Mutating a minibinder against a Nocardia DUF3558 protein

The target is a DUF3558 domain-containing protein from Nocardia, possibly one domain of it: MTRRSKSWTVGILALGAVLVAGGCGPSKDEPGKTSDPSTAQTSLSPEVPAGFDPCKDIPQAVLDSEKLRQKITDDSNASGGIKWRGCLWVQPDGYAGSIRTTNITVDMVRDKKFADTREFTINGRRAISTRQSDDHAESECTLDVEMQGGSLEFGLTNPASNKMTGHLDTCDLARSLAEKVVPSIPATA

The starting minibinder is: MKKFSESEIEKILYQLFEQIYAILLLFYSRSKFGPPENFEEQLVHKISDFIKKYPEETLEEFFEEKK

Here is the predicted structure of the unmutated complex.
């Protein structure tokens, strides 16, 4: 009947029903034992990391070198107290990129086991890149860089049709941007 | 107030859709950490902010590039 919100609402209910009916126990052998690695910080910080504001503290020379224009605020909340605070830019004819602080940690991202997960270090900080889109993984990359109480998250979109960057790998673009931005984060953040 | 030409409108709409696409893709991807809160309200605010700001910046960039 209605396709937009009610379609995905029905899909959610169907997925829930399938999970219940299919409860033939992917947990066949996790009976009461969660091998959840006891990460040192399993509880979510109540706020995003402090000490670096992506909307104000990125040097203009970095933004200019990436031709990032048209800054808008890009704040979000999700259930369970998950938060993002920052901004989104557009490179004309190129990629779009959000740079936000979040209380999601690198360990939380790793534990989700997203596609194309890669771990590395940027400026002495743990970093992880992932492709979190199910339908557009080639055009998306999410890169999180460790901060106190969460991470600085780079979310890039780069469809192949983009004249300037469409031939480039979106995670390569994200890492190049992060390598330019992350040195501006104070050591105590 | 200056009216936009058809080509200026096309450029503005393309850039608007690009930003909306990025917001939706990244917001949808992050739903795997928890259900989004107030998704429609947040989206409407982001679109409203873009419309208020974007036409002015686009006009300035457009005329500077045409020099």
């Amino acid at each position: 009947m209605t396709r937009r919100s009610k379609s995905w609402t029905v899909g959610i209910l169907a997925l829930g029903a399938v999970l219940v009916a299919g409860g033939c126990g992917p947990s066949k052998d996790e009976p009461g034992k969660t091998s959840d690695p006891s990460t040192a910080q399993t509880s979510l910080s109540p706020e995003v990391p402090a000490g670096f504001d992506p909307c104000k503290d990125i040097p203009q020379a970095v933004l200019d070198s990436e031709k990032l224009r048209q800054k808008i605020t890009d704040d979000s909340n999700a259930s369970g107290g998950i938060k993002w605070r920052g901004c989104l830019w557009v490179q004309p004819d190129g990629y779009a990129g959000s740079i936000r602080t979040t209380n999601i940690t690198v360990d939380m991202v790793r534990d989700k086991k997203f596609a194309d997960t890669r771990e590395f270090t940027i400026n002495g900080r743990r970093a992880i890149s992932t492709r979190q889109s199910d339908d557009h993984a080639e055009s998306e990359c999410t890169l999180d860089v460790e901060m106190q109480g969460g991470s600085l998250e780079f979310g890039l979109t780069n469809p192949a049709s983009n004249k300037m960057t469409g031939h480039l790998d979106t995670c390569d673009l994200a890492r190049s941007l992060a390598e330019k931005v992350v040195p501006s984060i104070p050591a105590t953040a | 107030m200056k009216k936009f030409s058809e080509s200026e409108i096309e450029k503005i709409l393309y850039q608007l859709f690009e930003q909306i696409y990025a917001i939706l893709l990244l917001f949808y991807s992050r739903s795997k950490f928890g259900p989004p809160e107030n998704f429609e309200e947040q989206l409407v605010h982001k679109i409203s902010d873009f419309i208020k700001k974007y036409p002015e910046e686009t006009l300035e960039e457009f005329f500077e590039e045409k020099k």

All structures and effects described here are model predictions, and none has been tested in the laboratory.

1. What does E37N+E61K do to the starting design? It ranks worse. The binder's Glu37 lies in a loop and Glu61 in helix 3, so two acids give way to an amide and a base. Neither design has a reliable placement on the target, leaving no contacts to explain the drop. The starting design remains the template, the best design so far.

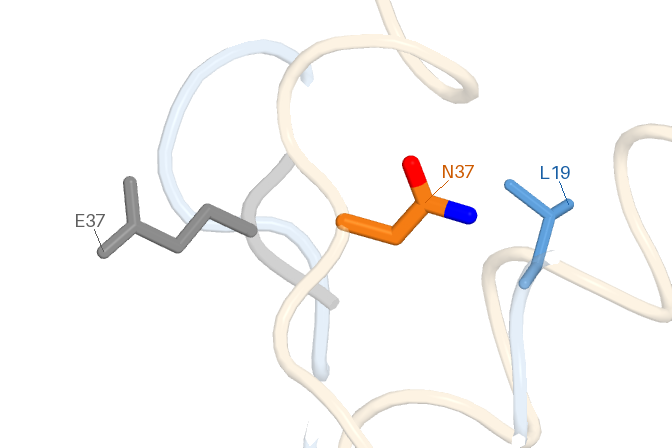
E37N near the target's Leu19, with the old side chain in gray, the new one in orange and the target in blue. Only one of the repeated predictions is pictured each time, with dashes for its possible hydrogen bonds; the text counts only contacts that most of the models share.

2. How does Q19H+Y21H fare? It is predicted to be about neutral. Histidine replaces an amide and a larger aromatic ring in the binder's helix 1, but the binding mode stays uncertain, so little can be learned about either site. The template is unchanged.

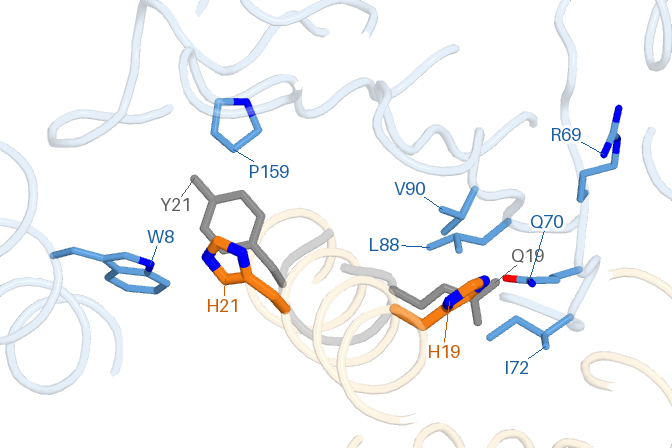
Q19H+Y21H with target residues including Gln70, Ile72, Leu88 and Val90.

3. What happens with R30Q+D49E? The design ranks far better, and a well-defined complex appears. The binder's Gln30, in helix 1, hydrogen-bonds to the target's Ser76 and Arg100 and rests against its Trp84. Glu49, in binder helix 2, lies against the target's Ile72 and Thr73 and hydrogen-bonds to the Thr73 backbone. Plausibly, a neutral amide suits a spot where arginine would face another positive charge, while glutamate reaches farther than aspartate. Their separate shares are unknown, and both enter the template.

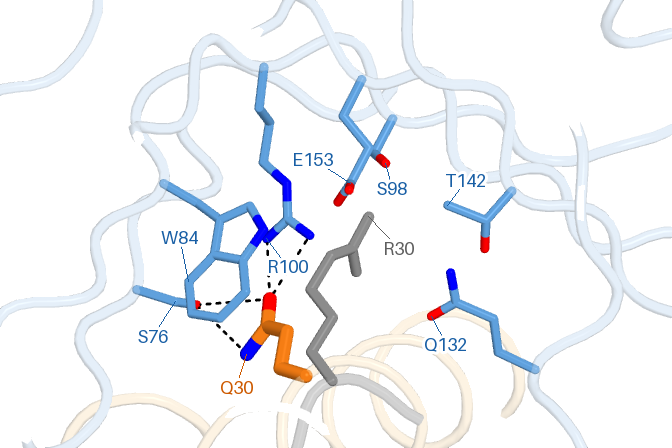
R30Q with target residues including Ser76, Trp84 and Arg100.

4. What is the effect of A22N+G34E? The pair is predicted to be strongly deleterious, and the complex loses its definition. In the template, Ala22 of helix 1 sits against the target's Thr157, and loop residue Gly34 grazes the target's Ala78 and Ser79. Both replacements add bulk, and glutamate also restricts the backbone more than glycine, so either could be responsible. Neither is kept.

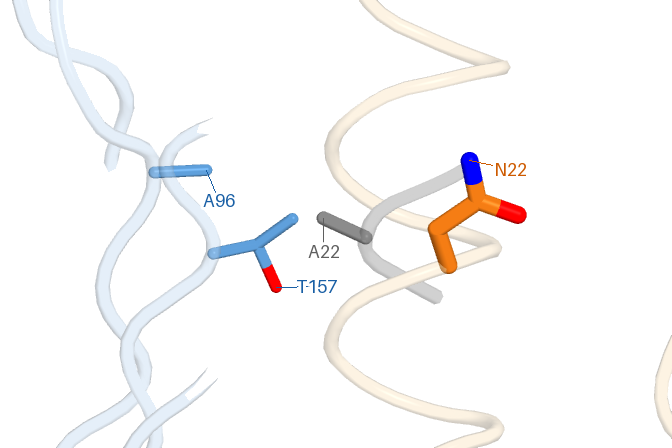
A22N with the target's Ala96 and Thr157.

5. And A22N+E57D? This variant ranks worse, though it stays docked. The binder's Asn22 touches the target's Ala96 and Thr157, hydrogen-bonding to the backbone of the first and to the second. Asp57 in helix 3 meets the target's Gln70, where Glu57 had no lasting contact, and binder Leu25 gains the target's His136. These added contacts do not explain the decline, and the template stands. Since Asn22 can be accommodated, suspicion for trial 4 shifts toward G34E or the combination.

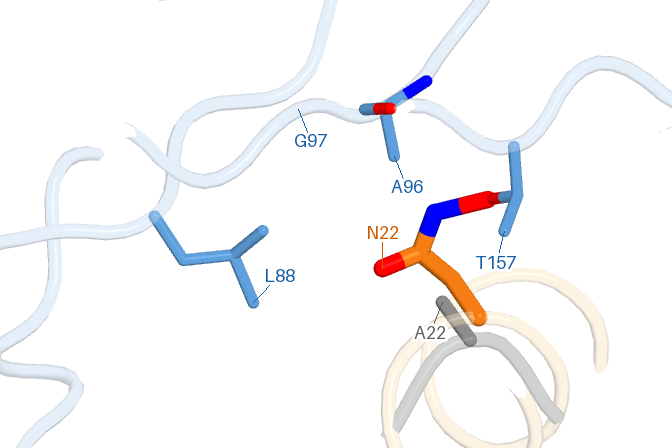
A22N with target residues including Leu88, Ala96 and Thr157.

6. How does the binder respond to S29K+F33R? It is predicted to bind far worse, with no dependable placement. In the template's helix 1, Ser29 touches the target's Gln132, while Phe33 nestles among the target's Ile104, Val109, Lys112 and Phe114. That largely hydrophobic patch probably suits a phenyl ring better than a charge, especially beside a lysine. The longer, charged Lys29 may also contribute. Both mutations are dropped.

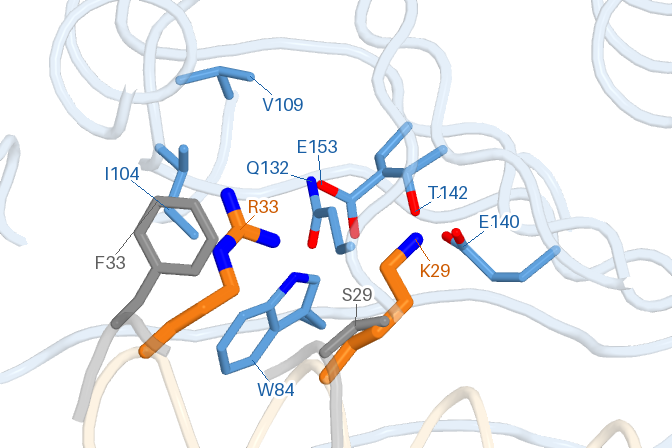
S29K+F33R with target residues including Ile104, Val109 and Gln132.

7. What about F33R+F50V? This too ranks far worse, and no clear complex forms. Besides exchanging the ring at position 33 for a charge, the binder shrinks Phe50 in helix 2, which lightly touched the target's Gln70 and Ile72. Valine might weaken that contact or the binder's own packing. The template keeps both phenylalanines.

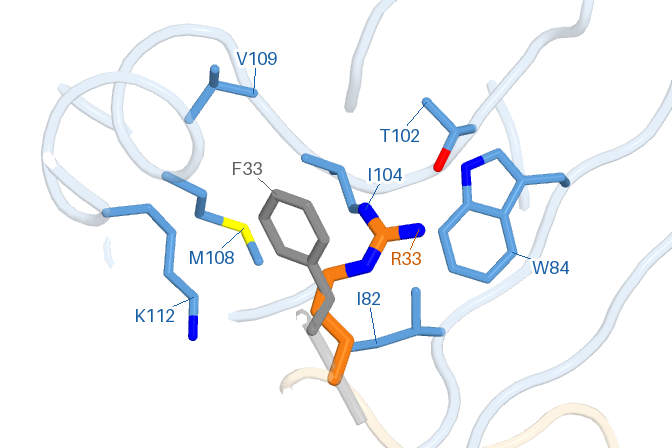
F33R with target residues including Ile104, Val109 and Lys112.

8. Where does F33R+K53L land? It ranks far below the template, without a settled binding mode, and is set aside. The binder's Lys53, in helix 2, had hydrogen-bonded through its backbone to the target's Gln70, and also bonded to the backbone of the target's Lys71. Leucine offers no side-chain hydrogen bond, but its effect cannot be separated from the loss of Phe33.

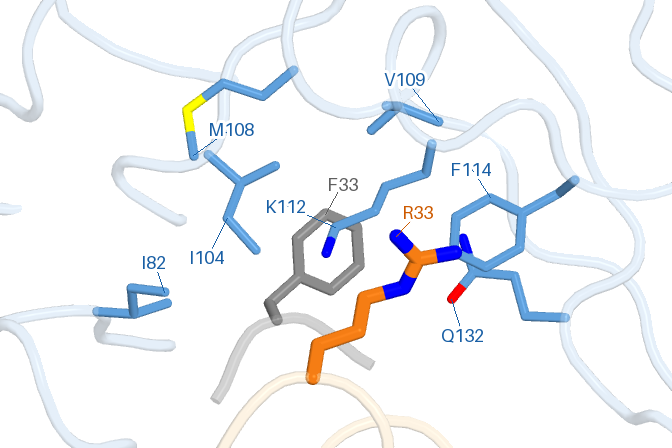
F33R with target residues including Ile104, Lys112 and Phe114.

9. What comes of F33R+Y54R? It is predicted to be highly deleterious, again leaving the placement uncertain. Tyr54, in a binder loop, only brushed the target's Gln70. The large drop recurs with different partner mutations, which points toward F33R as the common cause, although it has not been tried alone. The template stays.

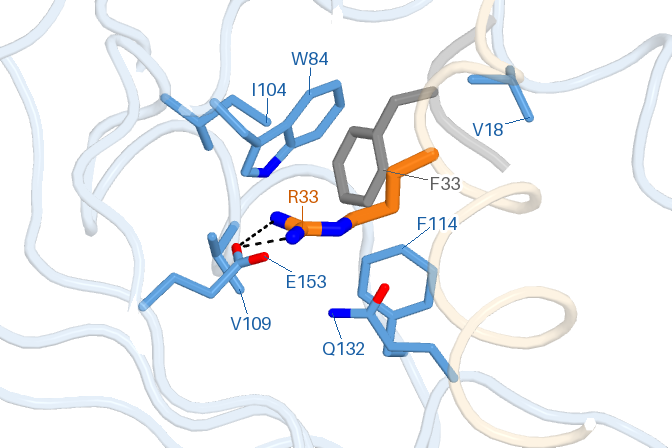
F33R with target residues including Trp84, Ile104, Val109 and Phe114.

10. How does L25I+G34S compare with the template? It ranks far worse and no longer docks reliably. The binder's Leu25, in helix 1, had only faint contact with the target's Ser133 and Thr157, as did Gly34 with the target's Ala78 and Ser79. Such light contacts hardly explain the loss. The loop may need glycine's flexibility, which would also fit trial 4, or the helix may dislike isoleucine's branching near the backbone. Neither mutation is retained.

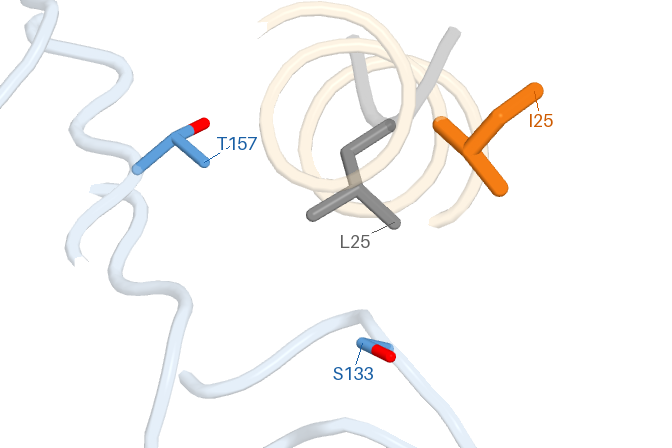
L25I with the target's Ser133 and Thr157.

11. What does L25T+Q42F change? The design is predicted to bind worse, in a shifted position, and is not adopted. The binder's Thr25 now rests on the target's Glu140 and Thr157. In helix 2, Gln42 had hydrogen-bonded to the target's Ser76 and the Asn77 backbone, whereas Phe42 lies against the target's Thr73 and Asp74. Binder Lys46 loses its bond to the target's Ser76, though it also escapes the like charge of Arg100, and binder Glu49 leaves the target's Ile72. The lost hydrogen bonds may outweigh the new packing.

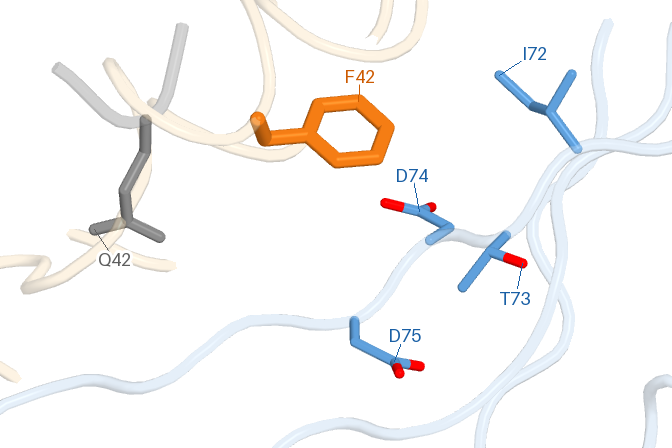
Q42F with the target's Ile72, Thr73, Asp74 and Asp75.

12. What follows from E49Y+F62L? The variant ranks worse, so the template holds. The binder's Tyr49 keeps the target's Ile72 but gives up glutamate's packing and backbone hydrogen bond at Thr73. In helix 3, Leu62 fails to maintain the contact Phe62 made with the target's Pro92. Binder Gln42 and Lys46 also stop packing against the target's Ser76 and Asp74, respectively. This general loosening could stem from either mutation.

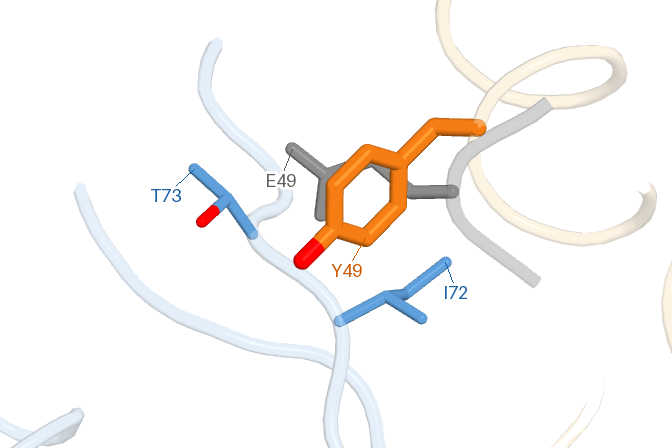
E49Y with the target's Ile72 and Thr73.

13. How does F33Q+F63N perform? It is predicted to bind much worse, has no well-defined complex and is discarded. The binder's Phe63, in helix 3, made no persistent target contact, though it may support the fold. Glutamine at position 33 is uncharged, so the trouble there is likely to include losing the hydrophobic ring, and not just gaining arginine's charge.

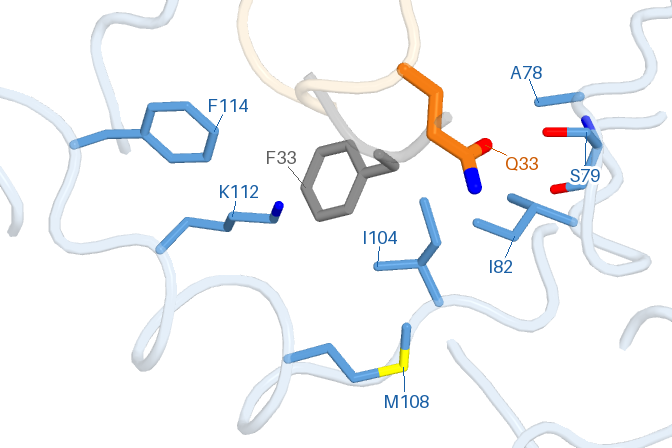
F33Q with target residues including Ile104, Lys112 and Phe114.

14. What is predicted for Q30I+P35K? The pair ranks far worse, with no reliable docking, and is left behind. Isoleucine cannot reproduce the hydrogen bonds from the binder's Gln30 to the target's Ser76 and Arg100. Pro35, in the binder's loop, made a backbone-to-backbone hydrogen bond with the target's Ser79. Lysine could make that bond in principle, but it lacks the rigid ring that may hold the loop in place.

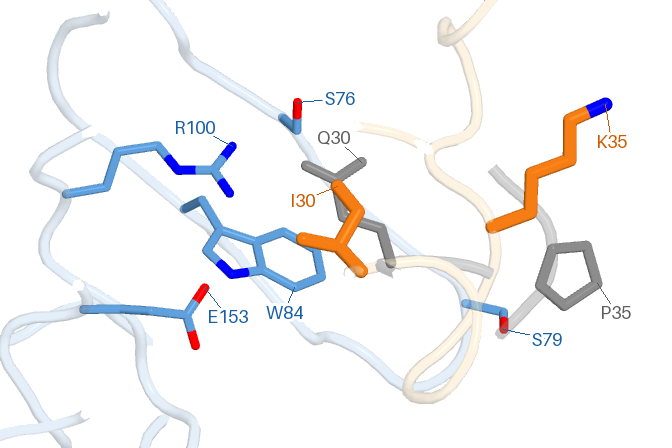
Q30I+P35K with target residues including Ser76, Ser79, Trp84 and Arg100.

15. What does E18K+K53F bring? It is predicted to be beneficial and becomes the template. The binder's Phe53 trades the hydrogen bonds of Lys53 for packing against the target's Gln70 and Ile72. In helix 1, Glu18 grazed the target's Gly94, Pro159, Ser161 and Asn162, while Lys18 grazes Gln91, Asp93, Gly94 and Asn162. Binder Tyr21 and Leu25 also gain contact with the target's His136. Added nonpolar packing and a positive charge near the target's Asp93 could each help.

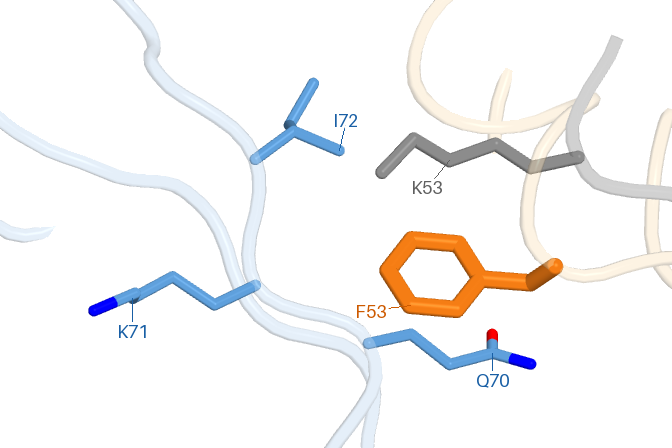
K53F with the target's Gln70, Lys71 and Ile72.

16. How does A22N+F33R do on this template? It ranks far worse, loses the defined complex and is not kept. The binder's Ala22 still sat on the target's Thr157, and Phe33 in the patch around the target's Ile104 and Phe114. Because Asn22 allowed docking in trial 5, removing Phe33 is the likelier main cause.

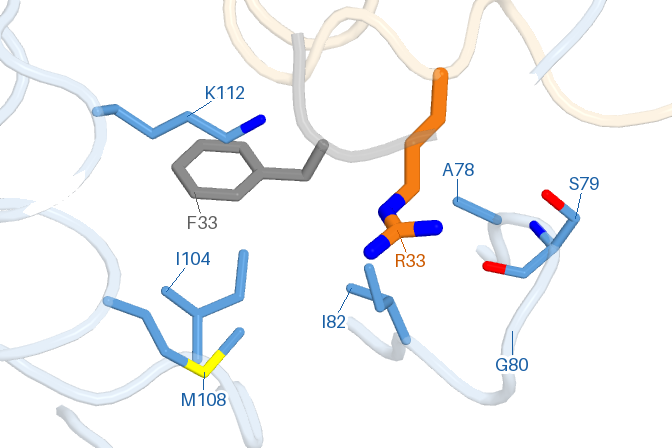
F33R with target residues including Ile82, Ile104, Met108 and Lys112.

17. What results from Q30Y+F53H? The design is predicted to bind far worse, with its placement unresolved. Tyrosine can hydrogen-bond, but it may be too bulky for the site that binder Gln30 fills among the target's Ser76, Trp84 and Arg100. Histidine at position 53 offers the target's Gln70 and Ile72 a smaller, more polar ring. The template is retained.

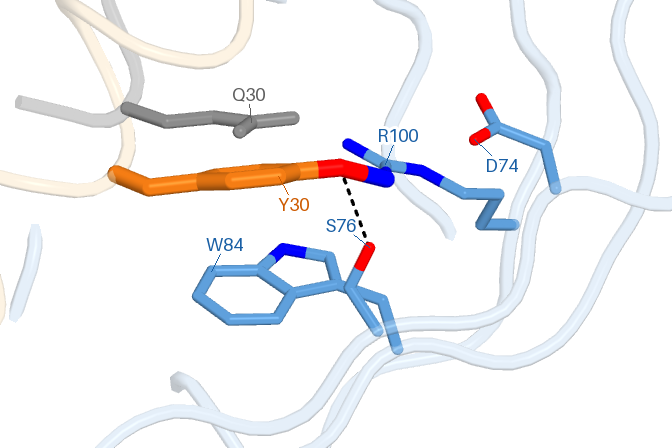
Q30Y with the target's Asp74, Ser76, Trp84 and Arg100.

18. What does I9A+E56K do? It ranks better, and both mutations join the template. Neither binder position, 9 in helix 1 or 56 in helix 3, holds a lasting target contact before or after. The contacts therefore do not explain the gain, which might reflect the binder's own packing or overall charge.

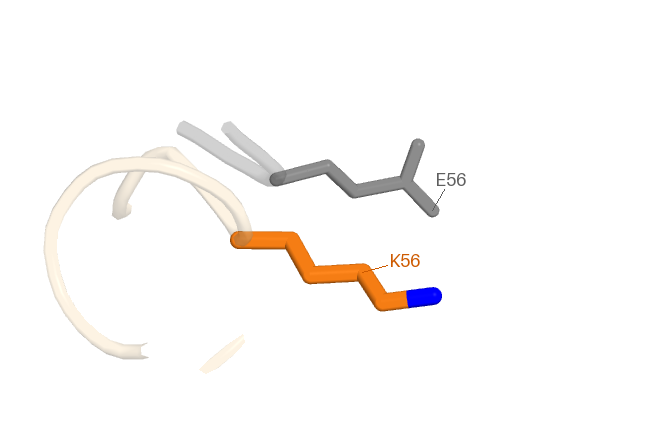
E56K, with no target residue close enough to be drawn.

The best design overall carries I9A+E18K+R30Q+D49E+K53F+E56K, ranks far better than the start and has a confidently predicted interface: MKKFSESEAEKILYQLFKQIYAILLLFYSQSKFGPPENFEEQLVHKISEFIKFYPKETLEEFFEEKK

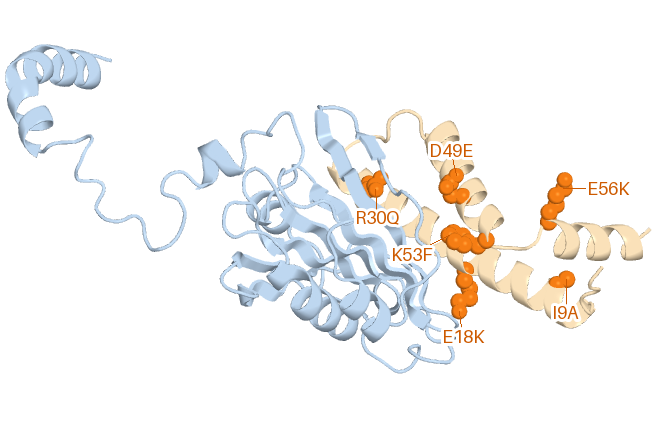
The final complex, with the target in pale blue, the binder in pale orange and the mutated side chains as orange spheres.

What does this target want from a binder? The predictions favor an interface led by helix 1, with a neutral amide at position 30 bonding to the target's Ser76 and Arg100, and a hydrophobic ring at 33 against the target's Ile104, Val109, Lys112 and Phe114. Along that helix in the final model, small Ala22 meets the target's Thr157, and Leu26 covers its Leu88. Binder Tyr14, Lys18, Gln19 and Tyr21 hydrogen-bond to the target's Ser161, Asn162, Gln70 and His136, respectively, while binder Lys32 forms a salt bridge with the target's Asp134.

In the following loop, the predictions favor keeping Gly34 and Pro35, beside the target's Ser79. In helix 2, they favor polar Gln42, Lys46 paired with the target's Asp74, Glu49 against its Ile72, and phenylalanines at 50 and 53 on the surface formed by its Gln70, Ile72, Leu88 and Val90. They disfavor charged or polar replacements for Phe33, arginine, isoleucine or tyrosine at 30, and added side chains at 34. Since mutations always came in pairs, each single-position preference remains an inference.